How does a small protein grip a surface where nonpolar patches lie among long, positively charged side chains? It must cover those patches without stranding charged groups away from water or a partner. That is the problem posed by this largely helical site on an IS110 family transposase from Verrucomicrobiaceae. All structures and outcomes here are computed, and none has been tested experimentally.

Target sequence: MNPDVVYLGVDVSKDSLDVCFLSESFTLPYTNAGLRKLLARIAKHAVPVHVICEASGGYDHPLTDALHEAGVTLSAVNGARVRDFARASKLRAKTDRLDAAVMVHYGTAMHPAPTPKPDPATRRLALLITQRDSLVANRAGYKTRLLQISDRFLCEQTKRCIAHLSKEIAKLEEMMRKVTAESSILSQKSARLDQVVGIGWRSALCLCAQMPELGSLNRREAASLAGVAPFNQDSGRWRGLRRICGGRSPVRRTLYLACLSAVRTNAILKTFYQRLRAAGKPAKVALTACARKLIVLLNAALKNPQMSLA

The starting design, a 71-residue minibinder with four helices: SIVDYLNYILFGGNEIHYKILESLANIYPDLDPKEIFKKFFKKLYEIYKDEFKEVFKNDDGLNVLKEIFFD

In silico complex, binder last:
């Protein structure tokens, strides 16, 4: 319970900020001037303000940067979780778009962890990883298309595209390593993550860049932000699977891939996985639980450099 | 199914996995679904070789996937 904290909700669009603060709603332009007006309003309030906004993969960055620079506590939260909260709490979403008032209610009820301020090296690493992932997806598309191509010229053209993308991916990977090596924060953090059996260098860098708050979360927050925490239970296998899709997709992908190896090679996860399988859990359910345990383990490993790893 | 699990959990609903299965079903129209799924994993492993190699290192990653999902 934080009775001395006031929540402020912001619904970010391309051109505007819809704000809910102290039961008032107002709109500001999403410009430097609008951001300065928002910060001035926050600064006049006697009680600390905790801003809640949706993590939107980029639109939120000018807002979150301004808040971090001003020292204002903020949480950029997963929109799917806020929508599920609104539905479960009988709050009505007017469309699929979340409003600022719902974000105030979410903050008040859930007390989400503050989003840490990303340093410049972490931000640059995240951009490099996002670009690498895009090129890998494009290359996978070309590799998949080859399954259907019988024409010799088109097959060779497609192979040349794959080769070119492979070269560009390698350049991005080299730059990712260089940016990491030049940052003591990233070097230490990624090296610690790499010590966890099942976590390789690409996975470690992804976690550092895409989940920079790792190492400063509690157990529930870690699972929730990674998108591996259980959500509302609805009927049907497809609905349960979609609930797991919350969080940050690249982080979730990294954890599940790591678990495919870790359940054989990491003593902690191996024991846990084997116990779940002996209890009759299907492999899919056991792997999901292992992913949840893995992110908790990684968070604890960063909190305590002396912690025994497997 | 296991394919739907991998498509939505690991790869974010990317249509690439569906296209791999469609291509395999077209190439092997009479093959039973279990054998199609084995070929799917083999192709998936080849397409994302760098990611799987990092994860499995010295292990035979294809056999590991078989052990987890088919045994």
């Amino acid at each position: 319970m934080n009775p001395d904290v006031v929540y402020l909700g912001v619904d970010v669009s391309k051109d505007s900020l819809d704000v809910c603060f102290l039961s008032e709603s107002f709109t500001l332009p999403y410009t430097n001037a609008g951001l300065r007006k928002l910060l001035a309003r926050i600064a006049k309030h006697a009680v600390p303000v905790h801003v809640i906004c949706e993590a939107s993969g980029g639109y939120d960055h000018p807002l979150t940067d301004a808040l971090h620079e001003a020292g204002v506590t903020l949480s950029a939260v997963n929109g799917a979780r806020v929508r599920d909260f609104a539905r479960a709490s009988k709050l009505r979403a007017k469309t699929d778009r979340l409003d600022a008032a719902v974000m105030v209610h979410y903050g008040t009820a859930m007390h989400p962890a503050p989003t840490p301020k990303p340093d410049p090296a972490t931000r640059r690493l995240a951009l490099l990883i996002t670009q690498r992932d895009s090129l890998v997806a494009n290359r996978a598309g070309y590799k998949t298309r080859l399954l259907q191509i019988s024409d010799r010229f088109l097959c060779e053209q497609t192979k040349r595209c794959i080769a070119h993308l492979s070269k560009e991916i390698a350049k991005l990977e080299e730059m990712m390593r260089k940016v990491t090596a030049e940052s003591s924060i990233l070097s230490q953090k990624s090296a610690r993550l790499d010590q966890v059996v099942g976590i390789g260098w690409r996975s470690a860098l992804c976690l550092c860049a895409q989940m920079p708050e790792l190492g400063s979360l509690n157990r529930r927050e870690a699972a929730s932000l990674a998108g591996v925490a259980p959500f509302n239970q609805d009927s049907g296998r497809w609905r349960g699977l979609r609930r797991i899709c919350g969080g940050r997709s690249p982080v979730r992908r990294t954890l599940y891939l790591a678990c495919l190896s870790a359940v054989r090679t990491n003593a902690i996860l191996k024991t846990f996985y084997q116990r779940l399988r002996a209890a009759g859990k299907p492999a899919k359910v056991a792997l999901t639980a292992c992913a949840r345990k893995l992110i908790v383990l990684l968070n604890a490993a960063l909190k305590n450099p002396q912690m025994s790893l497997a | 199914s296991i394919v739907d699990y991998l498509n939505y959990i690991l790869f974010g609903g990317n249509e690439i996995h569906y296209k791999i299965l469609e291509s395999l079903a077209n190439i092997y129209p009479d093959l039973d679904p279990k054998e199609i799924f084995k070929k799917f994993f083999k192709k998936l492993y080849e397409i994302y070789k760098d990611e799987f190699k990092e994860v499995f290192k010295n292990d035979d990653g294809l056999n590991v996937l078989k052990e987890i999902f088919f045994d």

Each mutant is compared with the reference, the best design so far. All substitutions are in the binder.

## Y5L

Tyr5, in the binder's first helix, rests against target Lys284. Can leucine stand in for the ring?

Prediction: The mutant is expected to be a weaker binder. It has no reliably modelled position on the target, so we can only infer that leucine lacks the reach or flat face needed here.

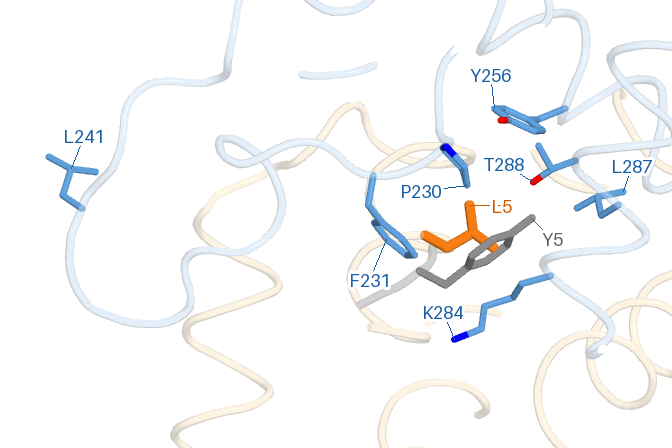
Y5L, with the old side chain in gray, the new one in orange, and target residues including Phe231 and Lys284 in blue. In every panel, a dashed line is a polar contact in that particular model; only those that persist from model to model count as bonds in the text.

## I47V

Ile47, in helix 3, touches target Ala140 and Lys143, with a backbone hydrogen bond to the latter. What happens when valine shortens it by one carbon?

Prediction: A weaker binder is expected, and its placement is uncertain. That carbon may fill space beside the small target alanine.

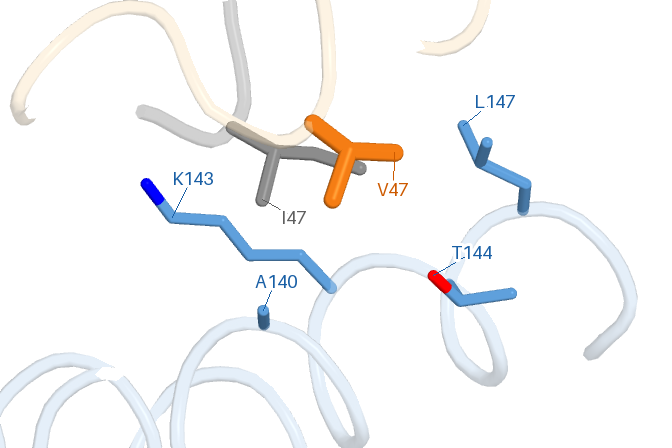
I47V beside target Ala140, Lys143, Thr144 and Leu147.

## E54K

Glu54, in helix 3, lies against target Gly200, Trp201 and Arg202. It hydrogen-bonds to the target backbone from Trp201 to Ser203 and forms a salt bridge with Arg202. What does reversing its charge do?

Prediction: We expect a much weaker binder, with no dependable bound arrangement. Lysine cannot accept hydrogen bonds from backbone amides, and it probably repels the arginine.

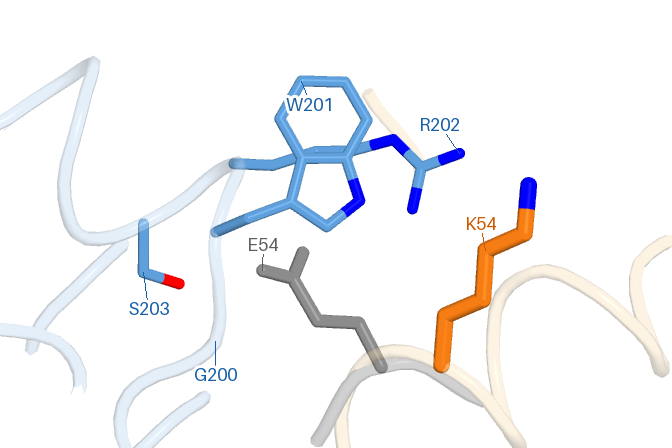
E54K laid onto the reference pose, with target Gly200, Trp201, Arg202 and Ser203.

## L10D

Leu10, in helix 1, leans on target Tyr256. Does aspartate suit this part of an arginine-rich target?

Prediction: This mutant is expected to bind much more weakly. Its contacts cannot be assigned with confidence, but pressing a carboxylate against an aromatic ring likely costs hydration while sacrificing nonpolar packing.

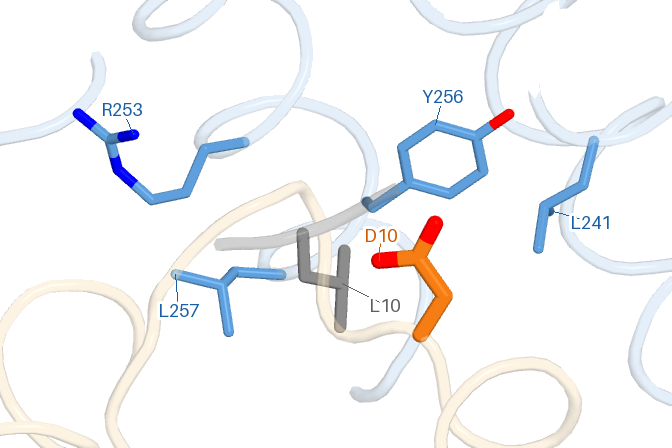
L10D laid onto the reference pose, near target Arg253, Tyr256 and Leu257.

## I9K

Ile9, also in helix 1, contacts target Ile244 and Tyr256. How does a long, flexible lysine fare here?

Prediction: The expectation is a far weaker binder whose position is unresolved. Lysine presumably brings charge where a branched hydrocarbon fits better.

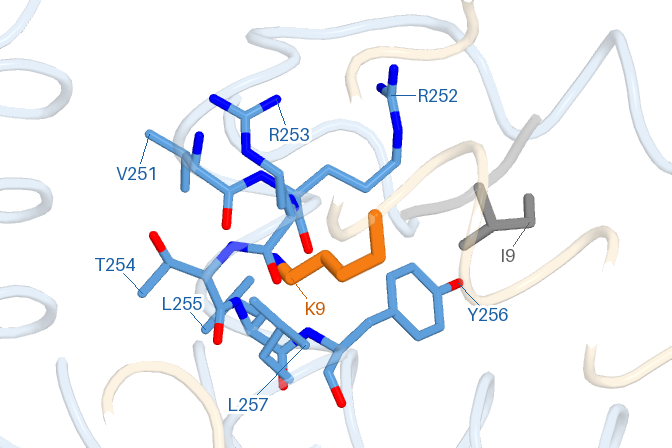
I9K laid onto the reference pose, with target Arg252, Arg253 and Tyr256.

## F52I

Phe52, in helix 3, meets target Leu257. Does isoleucine, also hydrophobic, serve as well?

Prediction: A much weaker binder is expected, and no trustworthy pose emerges. Isoleucine is shorter and branches near the backbone, so it may not fill the ring's space, either at the interface or within the binder.

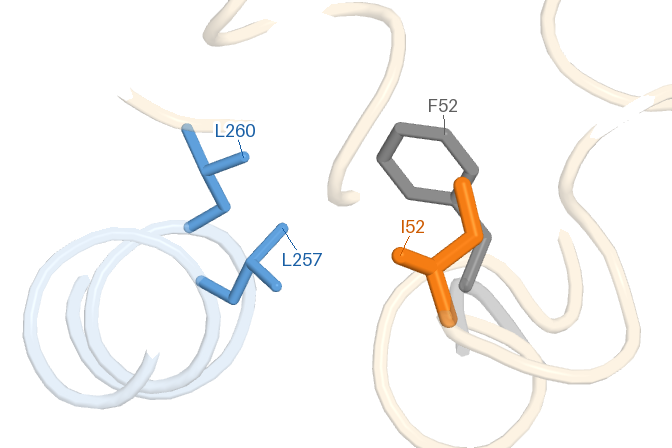
F52I next to target Leu257 and Leu260.

## G13D

Gly13, in the loop after helix 1, makes no consistent contact with the target. What follows from giving it an acidic side chain?

Prediction: The mutant is expected to be a much stronger binder, and it becomes the reference. Asp13 itself only grazes target Arg252, but the binder shifts. Its Tyr8 now packs against Arg252, its Gly12 makes a backbone hydrogen bond to that arginine, and its His17 reaches target Ala137. Meanwhile binder Ile16 leaves target Ala140 and Thr144, and binder Ser23 leaves target Leu147. Aspartate may restrict the loop and draw it toward a positive region, so the benefit appears largely indirect.

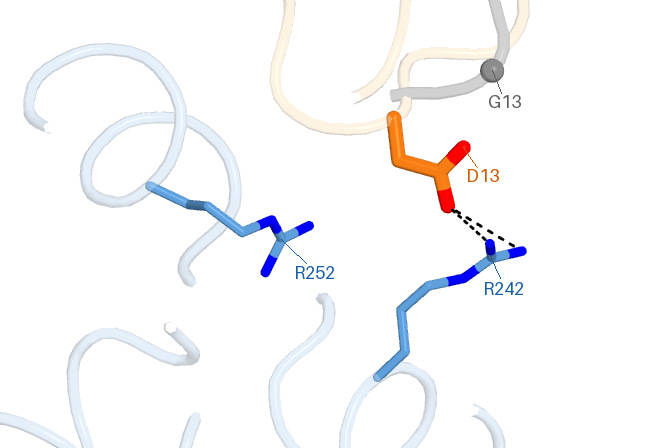
G13D with target Arg242 and Arg252.

## I47M

With G13D carried forward, binder Ile47 contacts target Ala140, Lys143 and Thr144 and retains its backbone hydrogen bond. Is the longer methionine a better fit?

Prediction: Expect a much weaker binder, without a well-defined placement. Since valine also loses ground, this position seems to favor isoleucine's particular size and shape.

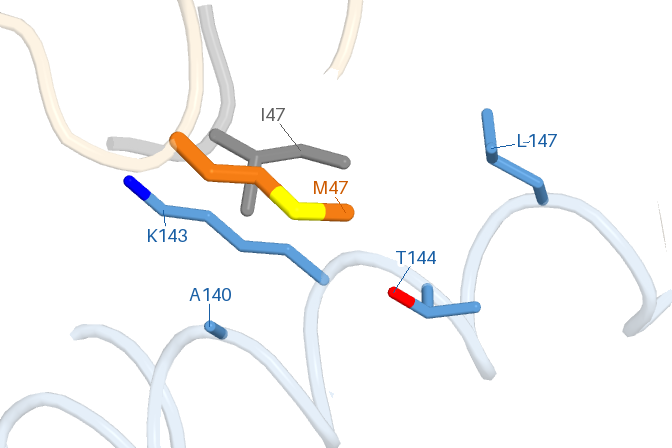
I47M among target Ala140, Lys143, Thr144 and Leu147.

## D60W

Asp60, in helix 4, sits against target Arg264. Aromatic rings can stack on arginine, so what does tryptophan offer?

Prediction: Binding is expected to be far weaker, and the modelled complex is too uncertain to show new contacts. The ring may be too bulky, or the negative charge may matter beside the arginine.

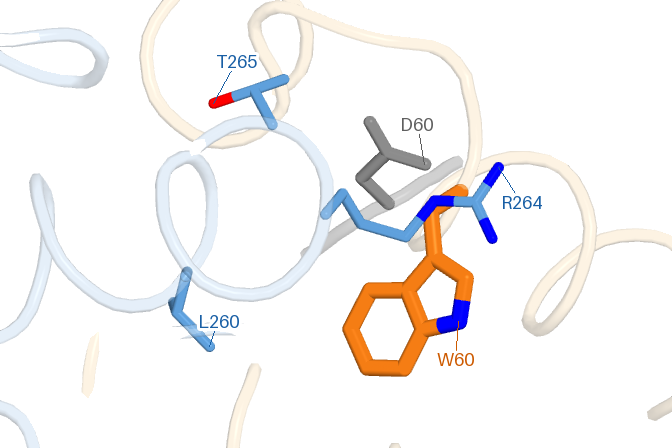
D60W near target Leu260, Arg264 and Thr265.

## E46P

Glu46, in helix 3, only brushes target Lys143. How does the design respond to proline here?

Prediction: It is expected to be a much weaker binder, with no clear seat on the target. Proline lacks the amide hydrogen that a helix uses, and it probably distorts the segment carrying binder Ile47.

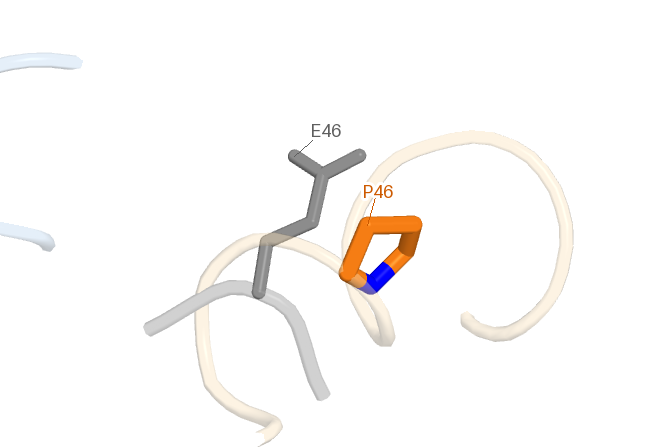
E46P, with no target residue close enough to be drawn.

## Y8H

Tyr8, in helix 1, nestles among target Phe231, Trp238, Arg252 and Tyr256. What changes with a smaller, more polar ring?

Prediction: A far weaker binder is the expected result. His8 hydrogen-bonds to target Arg252 but gives up the aromatic packing. Binder Glu54 gains packing and a salt bridge with target Arg202, while binder Gly12, His17 and Ile20 lose their respective contacts with target Arg252, Ala137 and Ala140. The new polar interactions apparently cannot replace a large ring in an aromatic cluster.

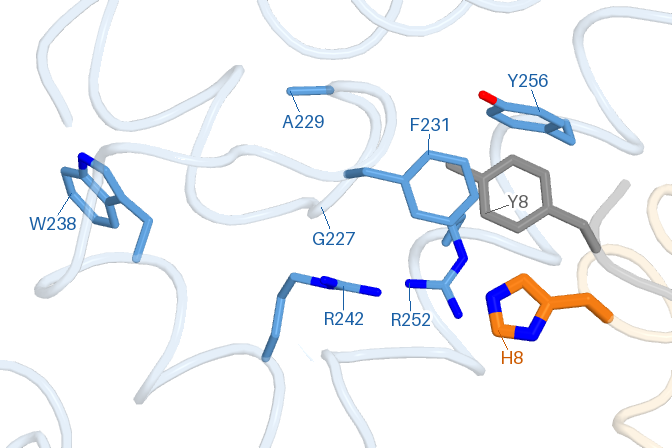
Y8H with target Phe231, Trp238, Arg252 and Tyr256.

## V55S

Val55, in helix 3, presses on target Leu257 and Leu260. What does a small, polar serine do beside these leucines?

Prediction: This mutant is expected to be a stronger binder, so V55S joins G13D in the reference. Ser55 still touches target Leu257 and now hydrogen-bonds to its backbone, while binder Asp60 gains contact with target Ser261. Even a nonpolar residue has a polar backbone, and satisfying it plausibly outweighs the lost packing against Leu260.

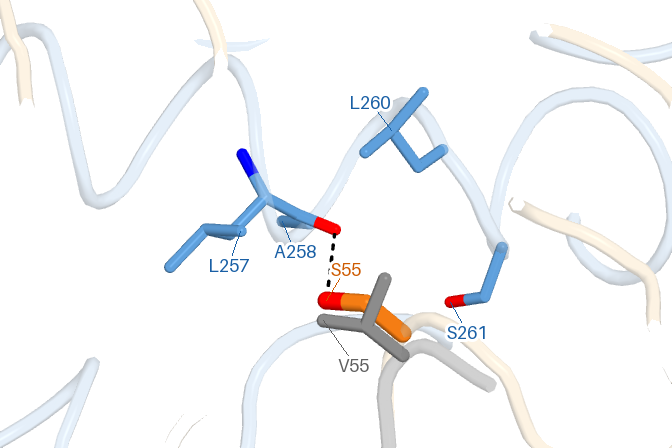
V55S beside target Leu257, Ala258, Leu260 and Ser261.

## D50N

Asp50, in helix 3, makes a backbone hydrogen bond with target Arg202. What if asparagine keeps the shape but removes the charge?

Prediction: We expect a much weaker binder, one that cannot be placed reliably. The old contact does not explain this, since asparagine has the same backbone. Reduced attraction to the positive surface is one possibility.

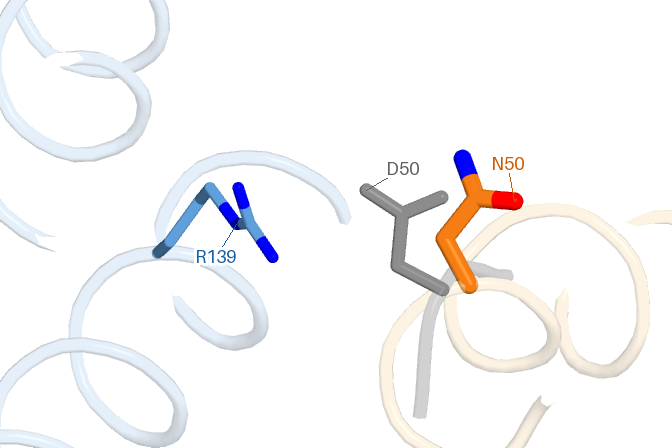
D50N with target Arg139.

## N63E

Asn63, in helix 4, lies against target Arg264. Does a negative charge help here?

Prediction: The mutant is expected to be a far weaker binder. Glu63 still touches the arginine but forms no salt bridge, and the binder moves. Its Ile20 gains contact with target Thr144, and its Asp50 pairs with target Lys143. However, binder Gly12 loses its backbone hydrogen bonds to target Ser249 and Arg252, and binder His17 leaves target Ala137. Those distant losses may account for the decline.

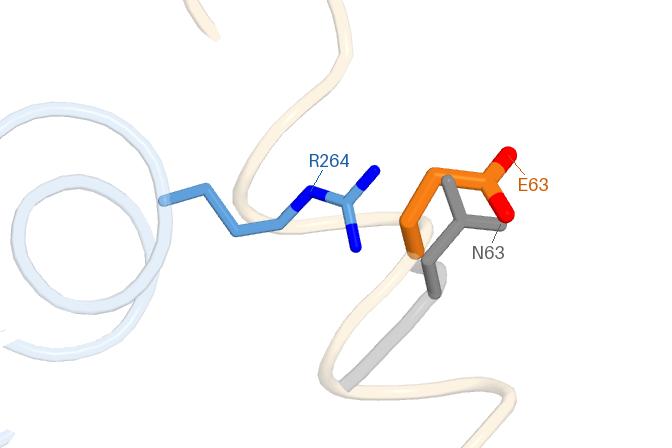
N63E next to target Arg264.

## K43N

Lys43, in helix 3, rests on target Leu147. How does the shorter, neutral asparagine compare?

Prediction: A much weaker binder is expected, with its bound position in doubt. Lysine's hydrocarbon stem probably supplies packing that asparagine cannot, and asparagine is also less favorable in a helix.

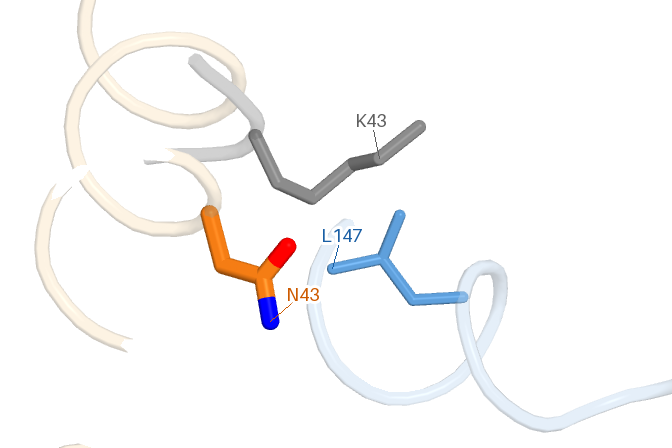
K43N beside target Leu147.

## What this target wants

The best design overall is G13D+V55S, which has a confidently modelled interface and is expected to be a much stronger binder than the start.

Final sequence: SIVDYLNYILFGDNEIHYKILESLANIYPDLDPKEIFKKFFKKLYEIYKDEFKESFKNDDGLNVLKEIFFD

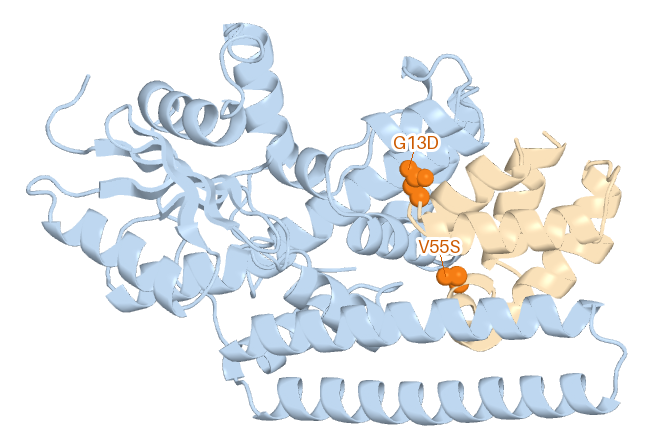
The final complex, with the target in pale blue, the binder in pale orange, and the G13D+V55S side chains as orange spheres.

The predictions favor closely fitted nonpolar side chains along the binder's helices. Helix 1 presents the rings of Tyr5 and Tyr8 to target Phe231, and Ile9 to target Tyr256, Leu260 and Leu287, with leucine preferred over aspartate at binder position 10. Helix 3 sets Ile47 against target Ala140, Lys143 and Thr144, Phe52 against target Leu257, and the long Lys43 against target Leu147.

Around this packing, they favor well-placed polar groups. In the final model, binder Asp13 and Glu15 form salt bridges with target Arg242, binder Gly12 hydrogen-bonds to target Ser249 and Arg252, and the small hydroxyl of binder Ser55 reaches the backbone of target Leu257. Aspartate is worth keeping at binder positions 50 and 60, and asparagine at 63.

The predictions argue against shrinking the aromatic side chains, reshaping Ile47, charging the nonpolar contacts of helix 1, reversing the charge of Glu54, or putting proline within helix 3. Nor does a nearby target arginine guarantee that an acid will help: added charge appears useful when it also supports the way the rest of the binder sits.